# Recognizing a charged, polar surface on a DNA repair methyltransferase

A protein surface that mixes long, positively charged side chains with threonines, glutamines and an aromatic ring poses a problem of exchange. Its polar groups are already well solvated, so a binder must repay any water it displaces with suitable partners while also fitting the nonpolar parts. The site considered here is such a surface, on methylated-DNA--[protein]-cysteine S-methyltransferase from Eubacteriales, and the binder is a 72-residue minibinder. All structures and binding outcomes below are computational predictions, and none comes from an assay.

Target sequence: MKKYEDKKVYYHTYNTLFGEMFFASIDEGLCMVSFMDGNIEKQFRWLKKYFREDNIIKKNTEKNIKAYRQLEEYFSGKRKDFDLNIHLLGTTFQKQVWNILGNIKFGKVWTYKAVAEELGDTNKCRAVGGAIGKNPISVIIPCHRVIGSNGKLTGFSAPDGILLKKRLLDLEKKHNL

Starting binder: MSVEYRIETDGNGTVYLRFRDADRPVVEPSDVLRLEVEDREDGQDLADHLEYLVSQGVNSLAALFEKLKAEL

Backbone model:
Amino acid sequence: MKKYEDKKVYYHTYNTLFGEMFFASIDEGLCMVSFMDGNIEKQFRWLKKYFREDNIIKKNTEKNIKAYRQLEEYFSGKRKDFDLNIHLLGTTFQKQVWNILGNIKFGKVWTYKAVAEELGDTNKCRAVGGAIGKNPISVIIPCHRVIGSNGKLTGFSAPDGILLKKRLLDLEKKHNL
Amino acid sequence: MSVEYRIETDGNGTVYLRFRDADRPVVEPSDVLRLEVEDREDGQDLADHLEYLVSQGVNSLAALFEKLKAEL
Repeated sequence: MKKYEDKKVYYHTYNTLFGEMFFASIDEGLCMVSFMDGNIEKQFRWLKKYFREDNIIKKNTEKNIKAYRQLEEYFSGKRKDFDLNIHLLGTTFQKQVWNILGNIKFGKVWTYKAVAEELGDTNKCRAVGGAIGKNPISVIIPCHRVIGSNGKLTGFSAPDGILLKKRLLDLEKKHNL
Repeated sequence: MSVEYRIETDGNGTVYLRFRDADRPVVEPSDVLRLEVEDREDGQDLADHLEYLVSQGVNSLAALFEKLKAEL
């Protein structure tokens, strides 16, 4: 991946109704939002793919705080859509998949096949699943809204990931009136 | 075109995405191409992009190599 040599990325963590979360942004926008699993090692490993370690700076920024506030509104059922500037980091294929996920509206679900169809080729379900699982901006890019054709929940790799996905879908079902 | 790939680590610990045209025999070094990646996870991300490019009609190893290299 192309790496920034001089660009700073600012991160902070916040406690939310759905758990502790990690937020990272650059001047161009939000580049990572992730649920934490006890520490930030996964998030740092991901950021080091794109940024020099010296440029990964812990700081409360307006961009990170704005994202946190909107997520808290979403978790409390007061927000269905996000108004945030996003800067995607990944392969061209991954970005195409993540942009398609943005079409899945609050309270709706798609299958992995439907996402692949939107890319123009239903034979890409495995690679699409891989890209969805690597979504860098959790919830805001709604990977939790993609399910298996048999209704099976997948996508979050941690042991609690399926439970978290179900909680997000249950929240959306409750408030989709 | 059919493409065979694998993610390999050499004797020095360097990780590569290695790929070839599955429909053609390997007779020269240029029949197998390799791109250095930082780790196996990046290798798989690049392999997924490789499969996407093939599905979009890219039909030569040279074209695949250049397009994959642009992701790095």

At the outset, the binder's first helix makes most of the contacts. Its E41, D42, D45, D48 and E51 form salt bridges among target K49, R126 and K134, while its D48, H49 and Y52 gather around target F93. Binder E71, on the second helix, meets target T91 and T92. Each variant mutates the current lead, meaning the best binder so far.

## 1. E71A

When E71A is introduced into the starting binder, predicted binding is weakened. Binder E71 rests against target T91 and hydrogen-bonds to T92, including its backbone. Alanine can neither reach as far nor make side-chain hydrogen bonds, which may explain why the variant has no reliable modeled placement. The starting binder remains the current lead.

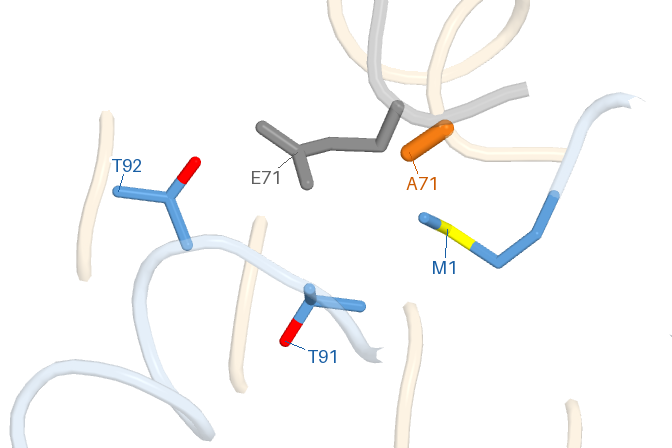
E71A beside target M1, T91 and T92, with the old side chain gray, the new one orange and target residues blue. Dashes in these pictures mark polar contacts in a single prediction; the text follows the consensus of the predictions, so the two can differ.

## 2. D42W, D45W and L72Y

The modeled complex suggests that D42W, D45W and L72Y together greatly loosen binding. In the current lead, binder D42 pairs with target K49, D45 engages target Q94 and K134, and L72 makes a backbone hydrogen bond to target K2. With three bulky aromatics in their place, no convincing complex emerges. Lost charge and crowding are both plausible causes, and the variant is set aside without identifying a culprit.

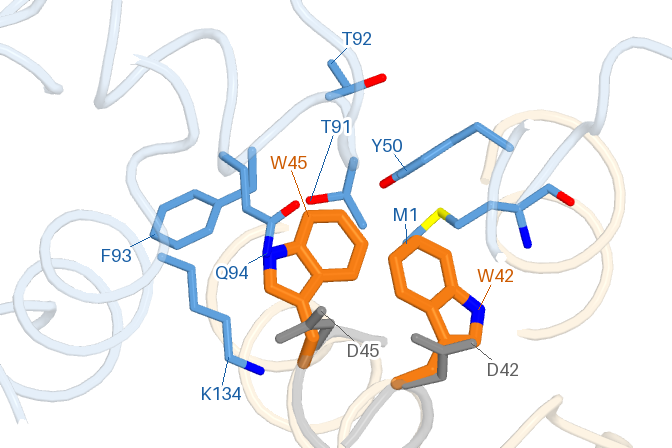
D45W and D42W laid onto the earlier design's pose, with target residues including Q94 and K134.

## 3. H49S

As a result of H49S, predicted affinity increases, and this variant becomes the current lead. Histidine on the binder's first helix lies against target T92 and F93, whereas serine hydrogen-bonds to the F93 backbone. Nearby, binder Y52 gains contact with target T92 but gives up its hydrogen bond to Q96, and binder E51 switches its salt bridge from target R126 to K124. A smaller polar group may suit this spot because it can approach the target's main chain.

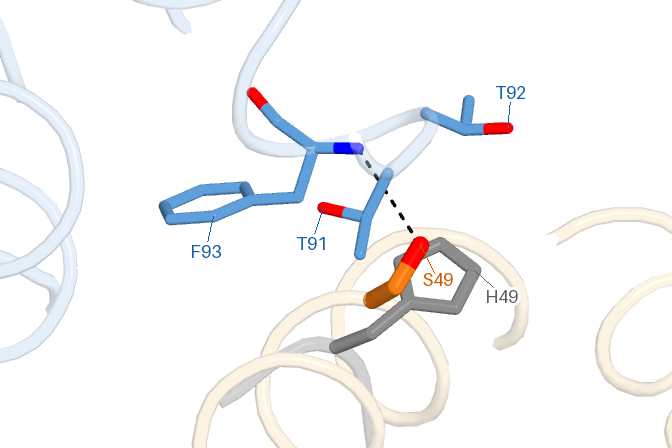
H49S beside target T91, T92 and F93.

## 4. E41I, D48E and E51M

If the current lead carries E41I, D48E and E51M, it is expected to bind much less strongly. Binder E41 and E51 had paired with target K134 and K124, while D48 sat against target F93 and A127 and paired with R126. The mutations remove two charges and lengthen the side chain bearing a third, leaving the binding geometry uncertain. Their individual costs cannot be separated, and none is kept.

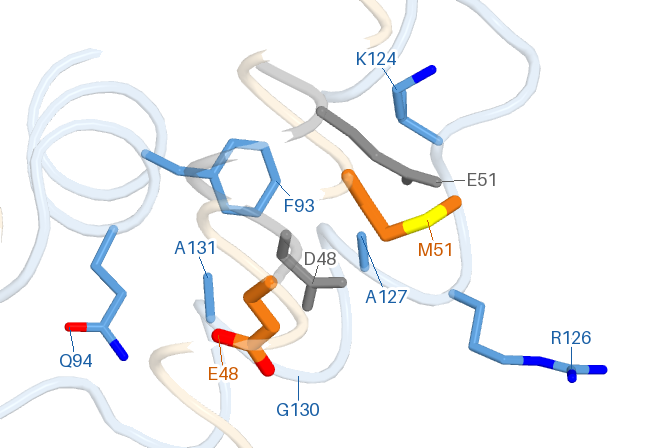
D48E and E51M with target residues including F93, K124, R126 and A127.

## 5. E71L

Computed for E71L: much weaker binding, so the current lead stands. Leucine could in principle cover target T91 and T92 as the glutamate does, but its side chain cannot hydrogen-bond to T92. No trustworthy pose is found, suggesting that nonpolar bulk is a poor substitute for the carboxylate.

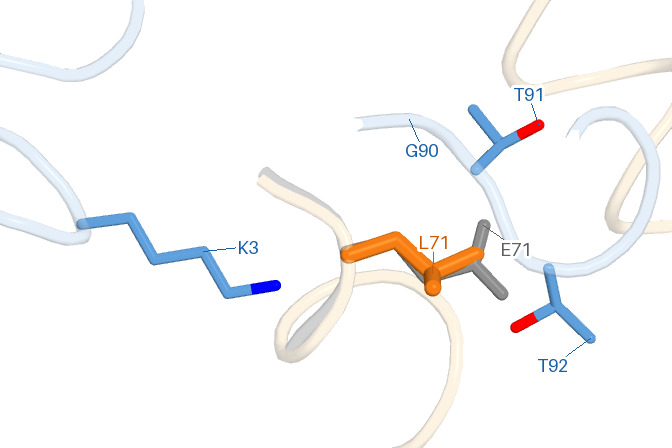
E71L laid onto the earlier design's pose, near target K3, T91 and T92.

## 6. D45N

When D45N is introduced, predicted binding is greatly weakened, and the mutation is dropped. Binder D45 hydrogen-bonds to target Q94 and both touches and ion-pairs with target K134. Asparagine has nearly the same shape but no charge, and the variant cannot be placed with confidence. So conservative a change points to the negative charge as the important property.

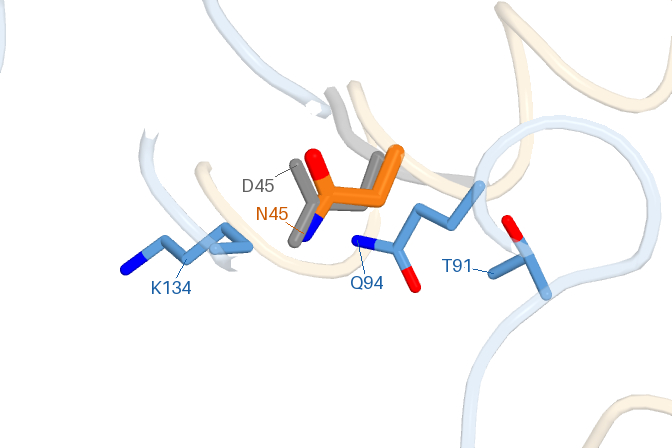
D45N with target T91, Q94 and K134.

## 7. D45W, A70W and E71Q

The modeled complex suggests that D45W, A70W and E71Q greatly loosen binding. Binder A70, on the second helix, has no consistent target contact, but D45 serves target Q94 and K134, and E71 serves target T91 and T92. Both acids are neutralized at once, which could account for the absence of a dependable pose. The effect of A70W alone is unknown, and the current lead is unchanged.

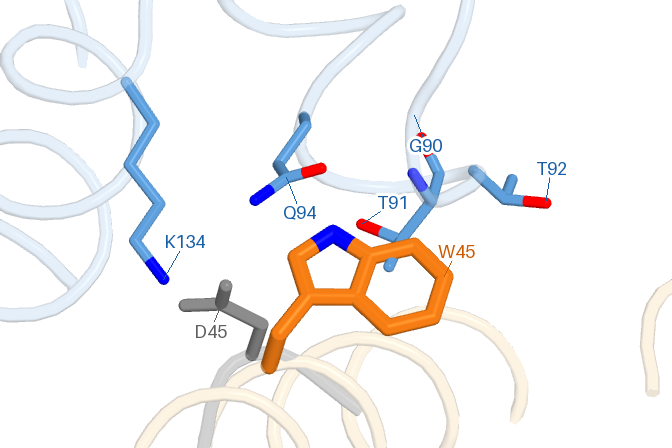
D45W laid onto the earlier design's pose, with target residues including Q94 and K134.

## 8. E41D, D42E and S49N

As a result of E41D, D42E and S49N, predicted affinity increases, and all three pass into the current lead. Binder D41 keeps the salt bridge to target K134, although it and D45 no longer lie snugly against that lysine. Binder E42 only grazes target K49, with which D42 had paired. Binder N49 retains the hydrogen bond to the target's F93 backbone and adds packing against T91 and F93. That fuller fit is a plausible source of the gain, but this variant does not isolate it.

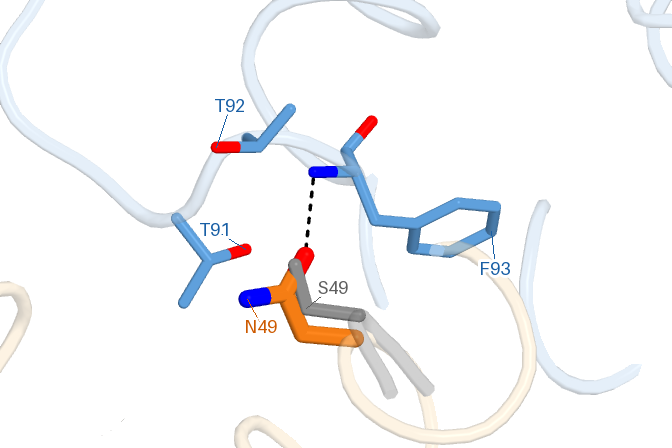
S49N beside target T91, T92 and F93.

## 9. L46M

If the current lead carries L46M, it is expected to bind more strongly, and the mutation is carried forward. Leucine at this first-helix position makes no lasting contact with the target, whereas methionine settles against target T91. Its longer, unbranched chain probably reaches nonpolar surface on the threonine that leucine cannot, and it does so without costing the binder a charge.

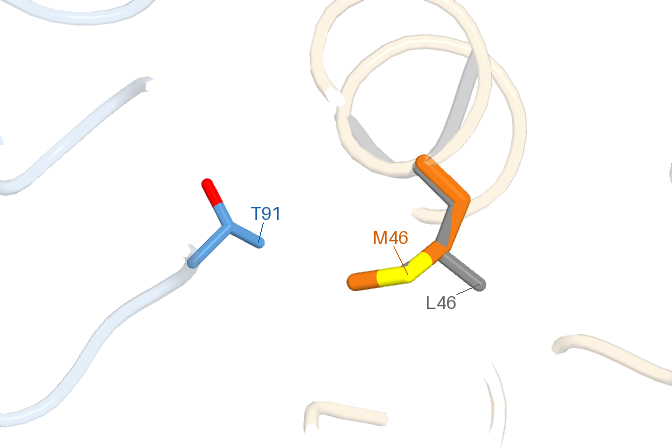
L46M beside target T91.

## 10. D45Q

Computed for D45Q: much weaker binding, and the aspartate stays. In the current lead, binder D45 contributes a salt bridge to target K134. Glutamine offers greater reach and can hydrogen-bond, yet it yields no credible complex. Neutral amides of both lengths fare badly here, strengthening the inference that charge is needed.

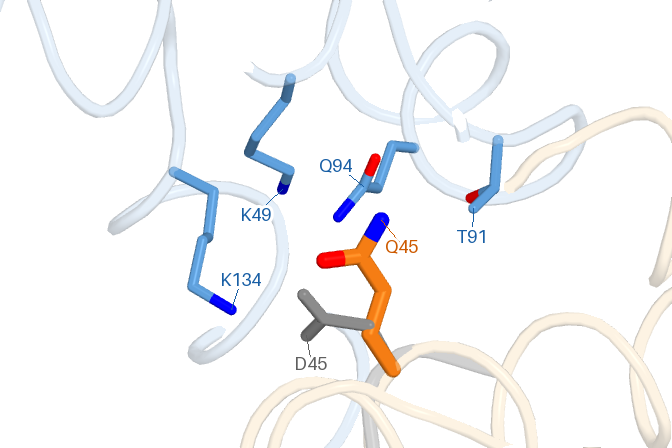
D45Q laid onto the earlier design's pose, with target K49, T91, Q94 and K134.

## 11. D41W

When D41W is introduced, predicted binding is greatly weakened, so the current lead is retained. The salt bridge from binder D41 to target K134 gives way to a glancing touch from tryptophan. Binder D45 gains packing on K134, while binder L53 loses contact with target T92. An aromatic ring can interact favorably with lysine, but here it apparently cannot replace the ion pair.

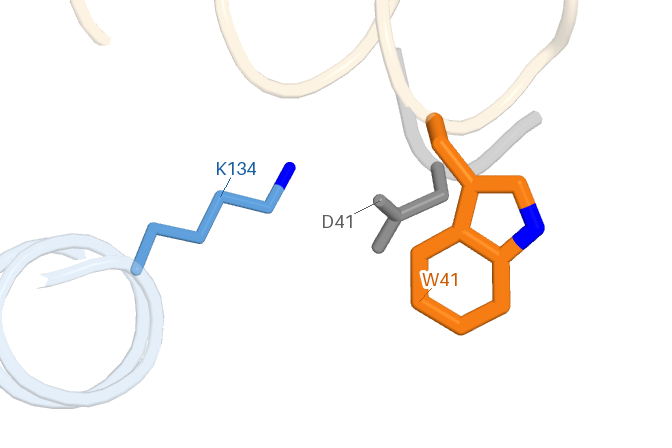
D41W beside target K134.

## 12. E38R, L53M and L72E

The modeled complex suggests that E38R, L53M and L72E greatly loosen binding, and none is adopted. Binder loop residue E38 only brushes target M1. Arginine packs against M1 and K49 but brings its positive charge close to that lysine. Binder M53 loses the leucine's contact with target T92, and M46 loses target T91. In return, binder E72 makes a backbone hydrogen bond to target K2, and D45 regains its hydrogen bond to target Q94 and its packing on K134. Repulsion and poorer threonine coverage may together outweigh these gains.

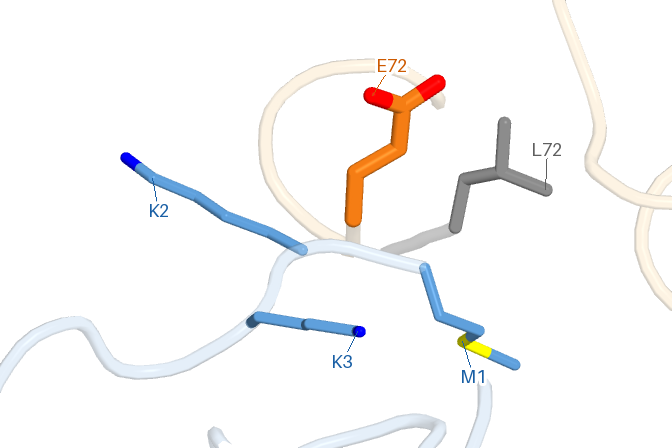
L72E with target M1, K2 and K3.

## 13. E71R

As a result of E71R, predicted affinity decreases sharply, and the glutamate is kept. Its carboxylate accepts hydrogen bonds from target T92, whereas arginine is a larger, positively charged donor. This reversal probably suits neither the T92 backbone nor a lysine-rich target, and no well-defined pose results.

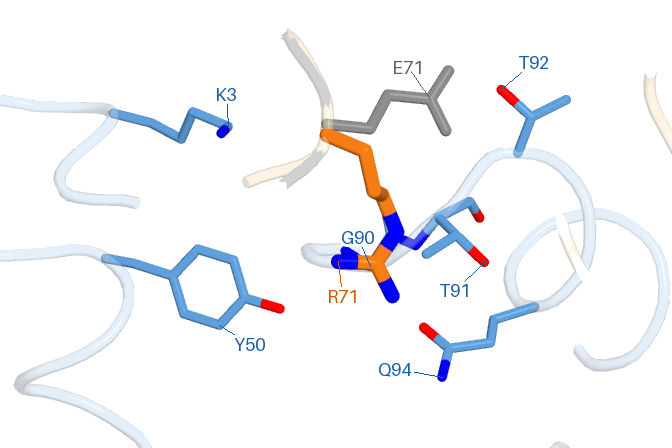
E71R laid onto the earlier design's pose, with target residues including K3, T91 and T92.

## 14. N49S, N59D and A63V

If the current lead carries N49S, N59D and A63V, it is expected to bind much less strongly, so the variant is discarded. Binder N49 now packs against target T91 and F93 and hydrogen-bonds to the backbones of T92 and F93, but serine scarcely reaches any of them. Binder M46 and L53 also lose their threonine contacts, although D45 gains contacts with target Q94 and K134. Binder positions 59 and 63 make no regular target contact before or after. Serine improved on histidine earlier, so asparagine may simply fit better still, though indirect effects of the other mutations cannot be excluded.

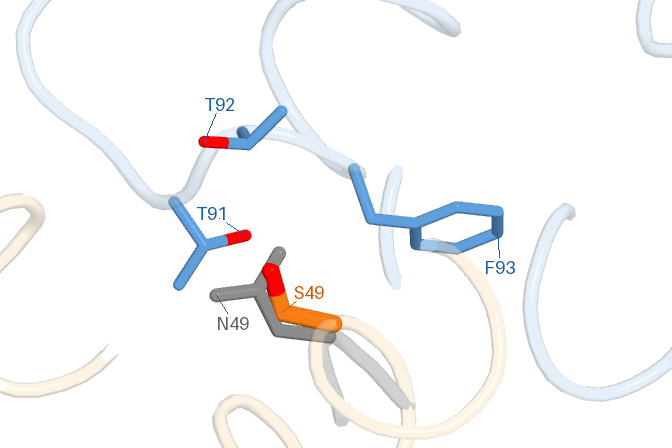
N49S beside target T91, T92 and F93.

## 15. E51N

Computed for E51N: weaker binding, leaving the current lead in place. Binder E51 forms a salt bridge with target K124, which the shorter, neutral asparagine hardly reaches. Elsewhere, binder D45 gains a hydrogen bond to target Q94 and binder E71 loses its packing on target T92. The ion pair appears useful, although losing it costs less than losing those at binder positions 41 or 45.

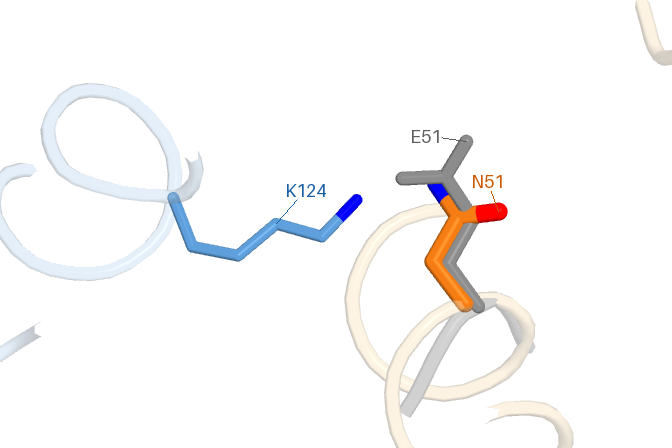
E51N beside target K124.

## 16. E42P

When E42P is introduced, predicted binding is greatly weakened, and the proline is rejected. Binder E42 has only marginal contact with target M1 and K49, so lost contacts hardly explain why the variant has no secure placement. Proline lacks a backbone NH and restricts main-chain geometry, and it may distort the helix that presents the binder's D41 and D45.

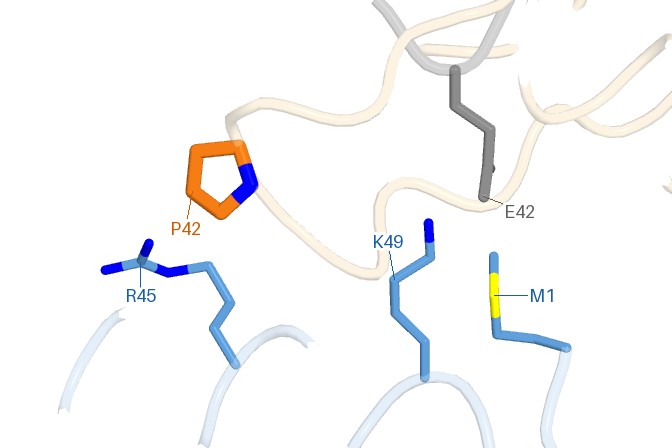
E42P laid onto the earlier design's pose, with target M1, R45 and K49.

## 17. E71Q

The modeled complex suggests that E71Q greatly loosens binding, so the current lead stands. Glutamine preserves the glutamate's contact with target T91 and its hydrogen bonds to T92, losing only the packing on T92, while binder Q44 gains contact with target R126. These small differences do not explain so large a drop. Charge may matter even without a salt bridge, since a carboxylate is generally a stronger hydrogen-bond acceptor than an amide.

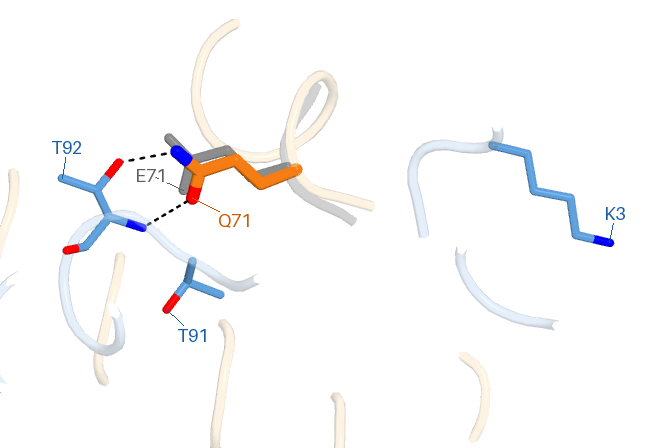
E71Q with target K3, T91 and T92.

## 18. E71S

As a result of E71S, predicted affinity decreases sharply, and the mutation is not kept. Serine makes only faint contact with target T91 and none of the glutamate's hydrogen bonds to T92, and binder L53 also loses contact with T92. A hydroxyl on so short a side chain seems to lack both the reach and the charge that this position calls for.

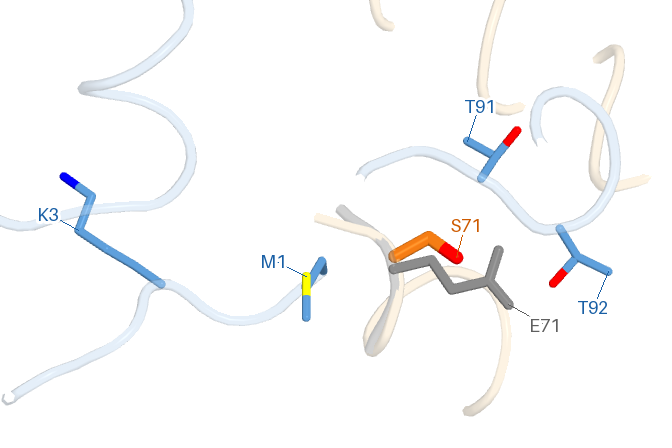
E71S with target M1, K3, T91 and T92.

## What the target asks of a binder

The best design overall is variant 9, which differs from the start by E41D, D42E, L46M and H49N. It is predicted to bind far more strongly than the starting binder, and its interface is modeled with confidence.

Final binder: MSVEYRIETDGNGTVYLRFRDADRPVVEPSDVLRLEVEDRDEGQDMADNLEYLVSQGVNSLAALFEKLKAEL

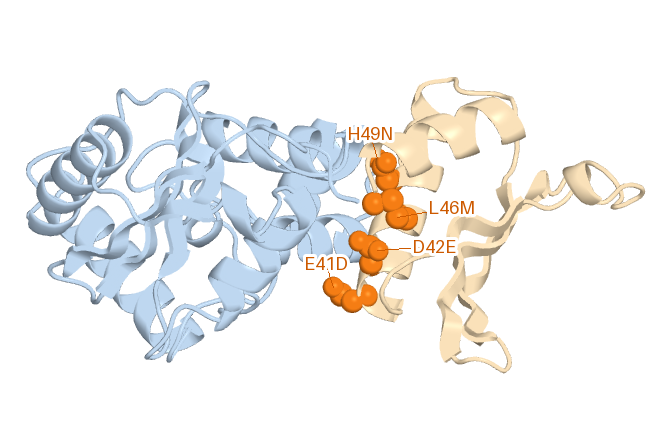
The whole final complex, with the target pale blue, the binder pale orange and side chains that differ from the start shown as orange spheres.

The predictions favor acidic side chains facing the target's lysines: binder D41 and D45 toward K134, and binder E51 toward K124. They also favor glutamate at binder position 71, hydrogen-bonded to target T92, where every replacement tried lowers predicted binding.

Around target T91, T92 and F93, the models favor a close fit. Binder position 49 suits a compact polar residue that bonds to the target backbone, with asparagine in the best design, and position 46 suits a flexible methionine that reaches T91. Binder L53 covers target T92, D48 lies against target F93 and A127, and Y52 spans target T92, F93, Q96 and L119, although none of these three is tested alone.

The predictions disfavor neutralizing the acids at binder positions 41, 45, 51 and 71, even with similar amides, as well as trading an ion pair for aromatic bulk or placing proline at position 42 of the binding helix. More tentatively, they argue against bringing positive charge near the target's lysines.